The starting design was an 84-residue helical minibinder set against a phospholipid-binding protein of the PBP family.

Target sequence: MKISSTGIVNGKIEDRFGKRGNEFFEGKIATRSLPFKIEAAPVGTRSFAFVLEDKDAVPVCGYSWIHWVGANLTRGEVAENESRMATDFVQGATSWSGLIYKMDRLATSFYGGMAPPDKAHVYELHVYALDTLLELEPGFYMNELYKQMEGHILGCATLKGVYDA

Starting binder sequence: GSGSPEEDERMNRRINAAIEAANEVLRREYGPRGPRLSPAQKRRNTRTIEAVIRFLERAAAEGFASPRLEALLIIARQFLRRRR

Computed backbone of the complex, before any changes:
């Protein structure tokens, strides 16, 4: 299984997908979601789940920063800016609803763009091919996702990109 | 806000209940049982989402707009577009 993105050029995530873009929720969170494509999914794949995270945030705030979580995707492609427009998959809580910003969970259960505060960070998009759909509601927590995926993962792949400070 | 603190509290409880009702529909429709829902169940679910949208739009117009309310409107409108 292979993941690619037209929003990542020479290993760099383009500016519009993060804090140097022009589209923001509450003046803080970049909203234009990163596109990606899934190819060569395992036989028996019924859905995809995905997690976009920033492990380089751990030295900054103590935790990996969750930028986007989705499940029940039944197609091999997500177009640019689909997070707030898509009609066919469910999205979960990001770290903006955590204890640092305490923003509303449902309101921040969409893609949140790259915003490294100190230096360039490596962002990781993890995609899981599943043999089932999952029972999740908008605003679901990442731990609920991983628990429901247990025993259903047919394959996984990770796409990486760098976003400058 | 609109009236007394007690009236505002009742409205906020109604908003939260509407959001929860919509989320329950979405959990079932997007989940593993969604393909097995009967036509009658799908029609009922669609009517529920439509009613929630109408209610939340009125609540927003009456001064109860919030980031949570607007987020549910986005999600519920996405669901209706999917139904078409």

All structures and outcomes here were computed rather than measured, with each effect resting on how a structure prediction model scored the interface.

The binder lay across a site made mostly of loops. On its first helix, Asn23, Leu26 and Arg27 met the target stretch from Glu135 to Pro138, with Arg27 forming a salt bridge to Glu137. Binder Tyr30 hydrogen-bonded to target Asn72 and Thr87, and Pro32, in the following loop, rested on target Leu133 to Glu135. On the third helix, Arg68, Ala71, Leu72, Ile74 and Ile75 covered a patch around target Leu106 and Phe110. Farther along the binder, Gln78 and Arg82 reached the target segment from Arg84 to Thr87.

Round 1 tested Arg68Tyr, which scored far below the starting design. The arginine had lain against target Asp104 and Leu106, a setting suited to a flexible side chain with a nonpolar stem and a positive tip. Tyrosine offers a rigid, neutral ring instead. The variant could not be placed reliably on the target, so this mismatch was only an inference.

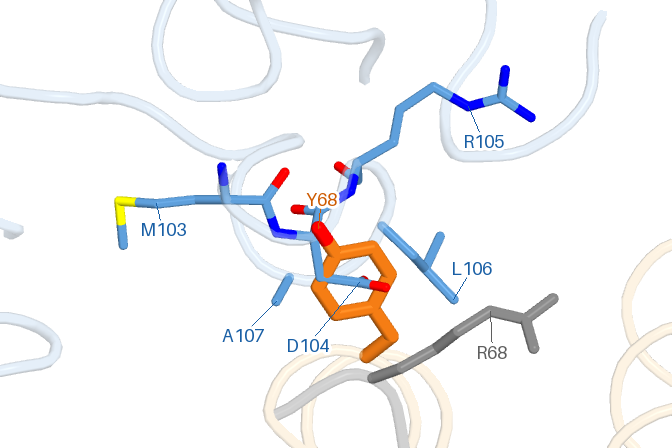
Arg68Tyr overlaid on the earlier pose near target Asp104 and Leu106, with the old side chain in gray, the new one in orange and target residues in blue. The close-ups each come from a single predicted structure, whose polar contacts are dashed; only those that persist from model to model count as bonds in the text.

Round 2 combined Arg27Met/Arg68Val/Leu72Phe/Arg82Met, and predicted binding was much weaker, with no dependable binding mode. Three binder arginines were gone, including the neighbors of target Glu137 and Asp104, and a larger ring replaced the leucine that had touched target Leu106. Lost charge pairing and crowding were both plausible, but the four mutations could not be separated.

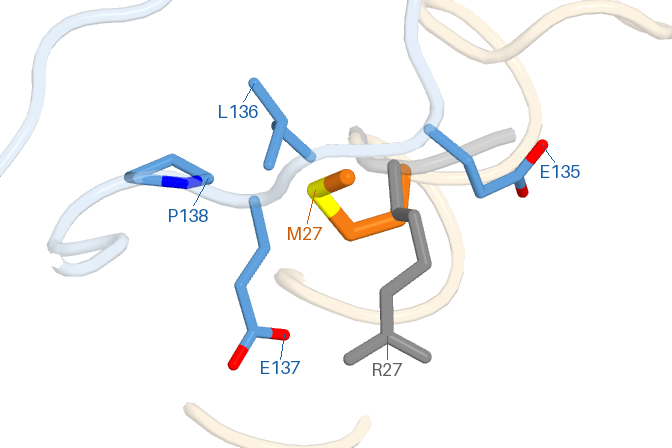
Arg27Met overlaid on the earlier pose beside target Glu135 to Pro138.

In round 3, Gln78Glu scored below the incumbent, which was still the starting design. The glutamine had hydrogen-bonded to the backbone of target Arg84 and touched Met85 and Thr87. With glutamate the binder sat differently, and the residue touched only Arg84. A carboxylate cannot donate a hydrogen bond to a backbone carbonyl as an amide can, which may explain the loss.

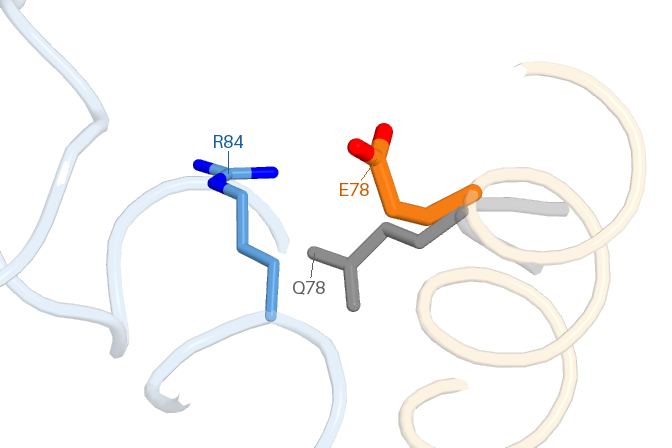
Gln78Glu beside target Arg84, with the old binder superposed on the new pose.

Ile75Met, in round 4, made predicted binding far weaker. The isoleucine had sat among target Leu106, Phe110 and Pro138, linking the patches covered by the two binder helices. Methionine is also hydrophobic, yet the variant found no convincing placement, suggesting that the compact, branched shape mattered as well.

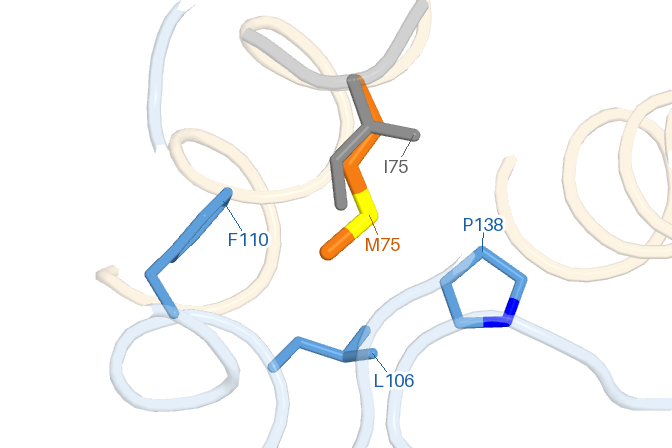
Ile75Met among target Leu106, Phe110 and Pro138.

Round 5 introduced Pro67Ala, which scored above the starting design and became the incumbent. Both residues, near the beginning of the third helix, only grazed target Phe25, Glu26 and Ala107, so their own contacts did not explain the gain. Next door, however, binder Arg68 acquired a salt bridge to target Asp104. Removing the proline ring may have let this part of the helix settle more favorably.

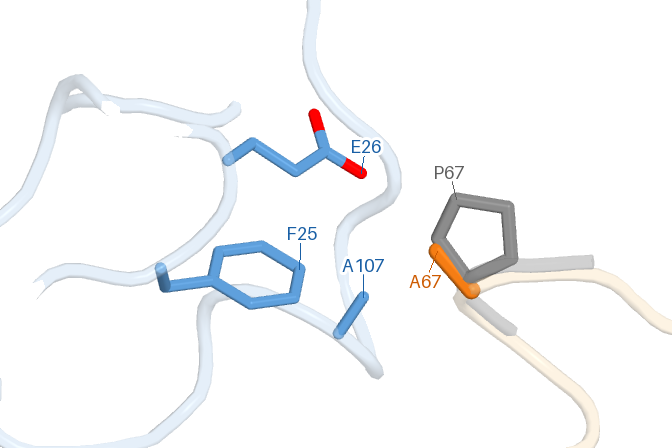
Pro67Ala near target Phe25, Glu26 and Ala107.

Round 6 added Arg27Trp to that design and scored far below it. The arginine had stretched along target Glu135, Leu136 and Glu137, pairing its charge with the last. A bulky, neutral indole probably suited this acidic edge poorly, though no trustworthy pose was available to show how.

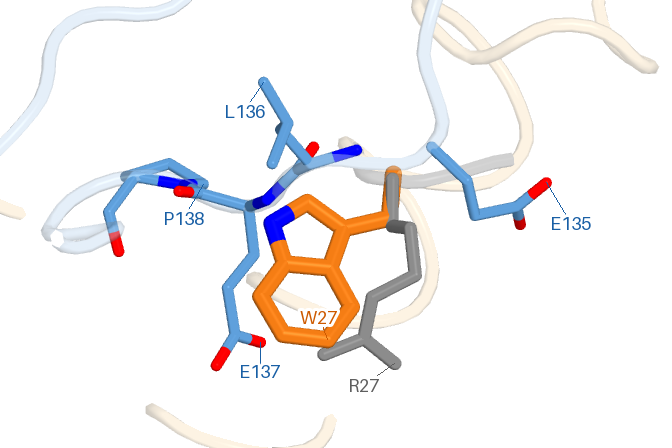
Arg27Trp overlaid on the earlier pose along target Glu135 to Pro138.

With Arg68Gln in round 7, predicted binding was much weaker and the binder's position became uncertain. Glutamine is polar and flexible, but it is shorter than arginine and cannot form the salt bridge to target Asp104. Since tyrosine had also fared badly, the position seemed to depend on the reach or charge of arginine.

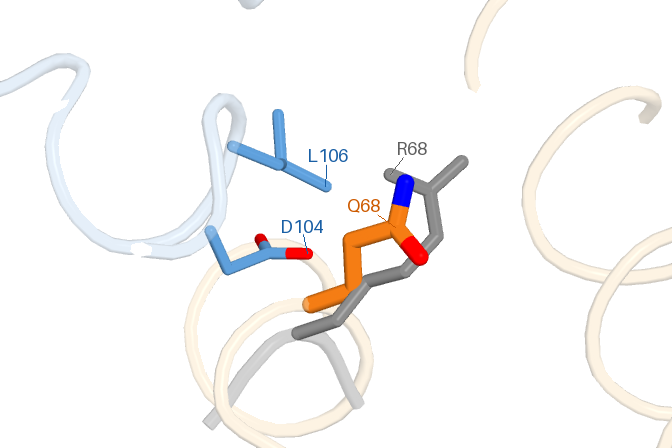
Arg68Gln overlaid on the earlier pose next to target Asp104 and Leu106.

Round 8 tried Arg27Lys/Tyr30Phe/Pro35Ser/Arg68Leu, a set that scored far below the incumbent and gave no reliable complex. Lysine kept the charge at position 27 and phenylalanine kept the ring at 30, while serine replaced a loop proline that had touched target Leu133. Leucine removed the positive partner of target Asp104. That fitted the earlier losses at position 68, although any of the four could have contributed.

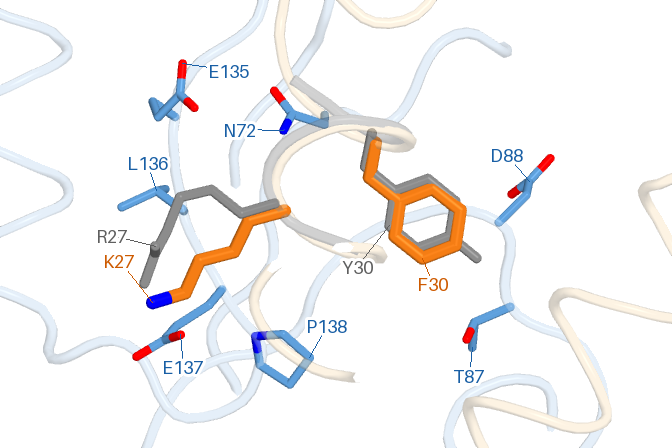
Tyr30Phe and Arg27Lys overlaid on the earlier pose, with target Asn72, Thr87, Asp88 and Glu135 to Pro138.

In round 9, Gln78Asn gave stronger predicted binding and was carried forward with Pro67Ala. Asparagine kept the hydrogen bond to the backbone of target Arg84 and exchanged one to Thr87 for one to the backbone of Ala86. The same amide on a shorter stem apparently fitted this stretch of main chain better. Elsewhere, binder Tyr30 regained a hydrogen bond to the backbone of target Thr87, and binder Arg81 came against that threonine. Binder Ala71 lost contact with target Phe110, and the Arg68 salt bridge disappeared, so that bridge alone could not account for the value of the arginine.

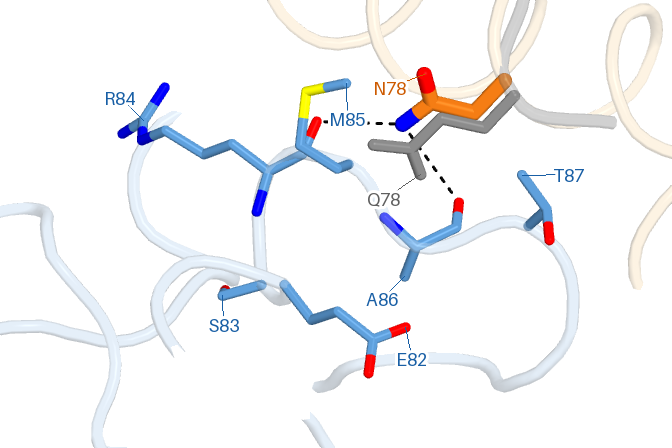
Gln78Asn alongside target Arg84, Met85, Ala86 and Thr87.

Round 10 brought Leu26Ile/Tyr30Leu/Glu57Asp/Arg82Val, which scored above the incumbent, and all four were kept. Ile26 rested on target Pro138 as leucine had. Leu30 preserved the backbone hydrogen bond to target Asn72 but left Thr87, lying against Asp88 and now Phe89. Val82 still touched target Thr87 without the arginine's hydrogen bond to its backbone. Binder Arg83 now made such a bond, while Arg81 lost its contact with the threonine. Position 57, on the second helix, had no consistent target contact before or after. The nonpolar contact between Leu30 and target Phe89 was a plausible source of the gain, but none of these mutations was tested alone.

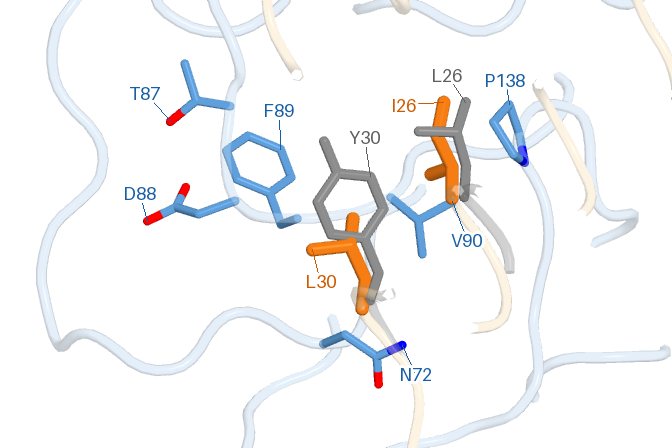
Tyr30Leu and Leu26Ile with target Asn72, Thr87 to Val90 and Pro138.

Ala71Val, in round 11, scored far below the new incumbent. The alanine's methyl group had sat against target Leu106 and Ala107, and with valine the binder had no well-defined position. The branched side chain may have been too large for this close approach, and it is also less favorable in a helix.

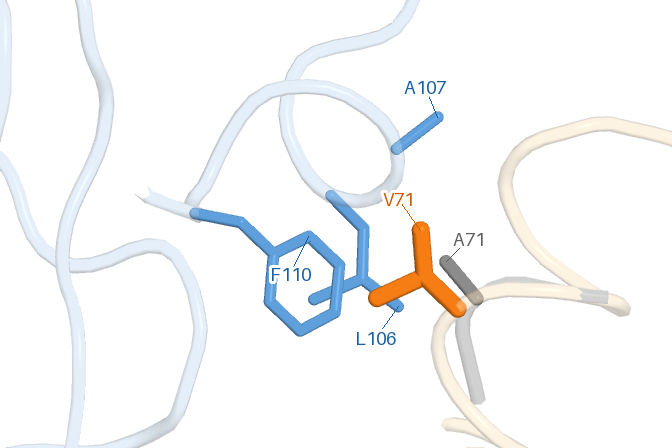
Ala71Val overlaid on the earlier pose near target Leu106, Ala107 and Phe110.

For Val25Ile/Arg27Asn/Leu30Asn/Asn78Gln in round 12, predicted binding was far weaker, and no reliable pose emerged. Binder Val25 had made no lasting target contact, but the other three had. The set removed the charge beside target Glu135 and Glu137, made the neighbor of target Phe89 polar, and undid the favorable shortening at position 78. Their individual shares remained unresolved.

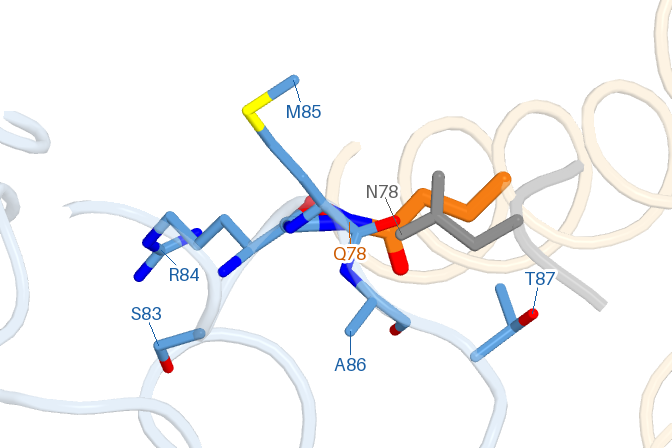
Asn78Gln beside target Ser83 to Thr87.

Round 13 tested Pro32Asp/Asn78Asp/Arg81His/Arg83Lys and scored far below the incumbent, leaving the placement in doubt. One new carboxylate replaced the proline that had lain on target Leu133, Leu134 and the acidic Glu135. The other removed the hydrogen-bond donor at position 78, as glutamate had earlier. The two binder arginines had bonded to the backbone of target Met85 and Thr87, so several interactions were at risk together.

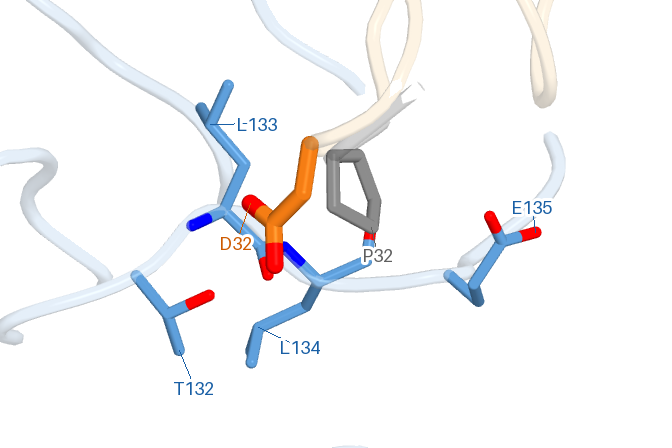
Pro32Asp overlaid on the earlier pose by target Thr132 to Glu135.

In round 14, Arg81Leu scored about level with the incumbent and was not kept. The arginine's hydrogen bond to the backbone of target Met85 gave way to a leucine contact with Thr87. Either the bond contributed little or the new contact made up for it.

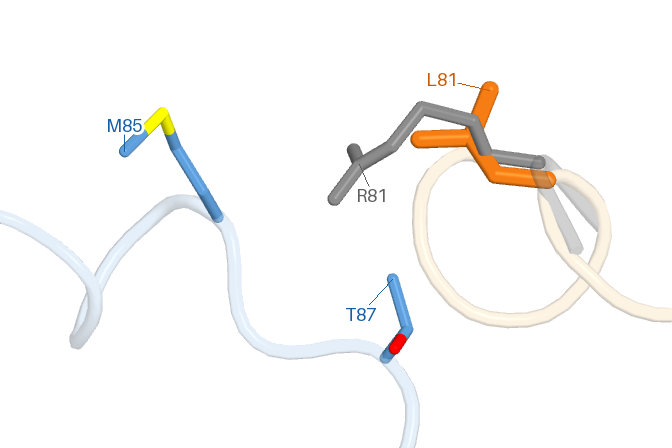
Arg81Leu near target Met85 and Thr87.

Round 15 tried Asn78His, and predicted binding was much weaker. Histidine touched target Thr87 but made neither of the asparagine's hydrogen bonds to the backbone of Arg84 and Ala86. Binder Arg83 also lost its bond to target Thr87, and a restored salt bridge from binder Arg27 to target Glu137 did not compensate. The ring probably could not reproduce the geometry of the small amide.

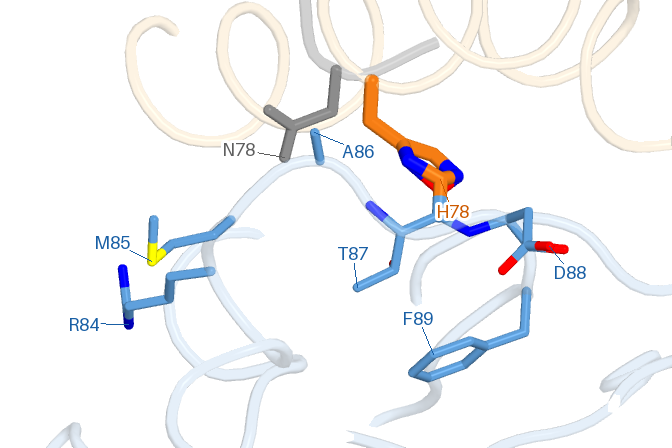
Asn78His alongside target Arg84 to Phe89.

The best design overall was the one from round 10, carrying Leu26Ile/Tyr30Leu/Glu57Asp/Pro67Ala/Gln78Asn/Arg82Val. It scored far above the start, and its interface was predicted with confidence.

Final binder sequence: GSGSPEEDERMNRRINAAIEAANEVIRRELGPRGPRLSPAQKRRNTRTIEAVIRFLDRAAAEGFASARLEALLIIARNFLRVRR

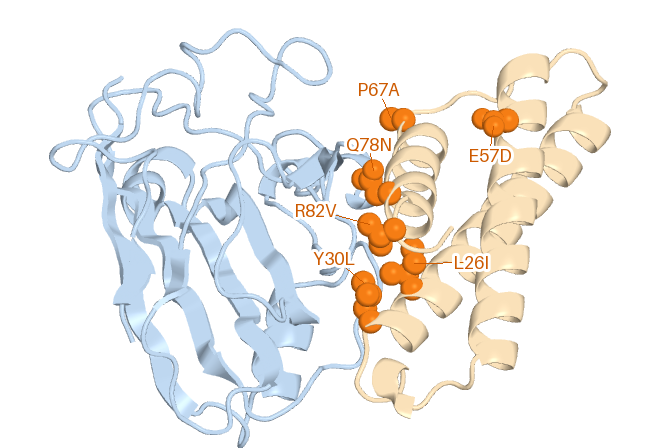
The whole final complex, with the target in pale blue, the binder in pale orange and the side chains that differ from the start as orange spheres.

Against this target, the predictions favored a closely fitted nonpolar helix face over target Leu106, Ala107 and Phe110, with a small alanine at binder position 71 and a branched isoleucine at 75. They favored a short, neutral amide at 78 to bond with the backbone of target Arg84 and Ala86, and alanine over proline at 67. Arginines at 27 and 68 were preferred beside target Glu137 and Asp104, even though their salt bridges came and went. Ile26, Leu30 and Val82 had support only as part of a group, while position 81 accepted either arginine or leucine. The changes to avoid, by these predictions, were added bulk at 71, methionine at 75, an acid or a histidine ring at 78, and neutral replacements for the arginines at 27 and 68.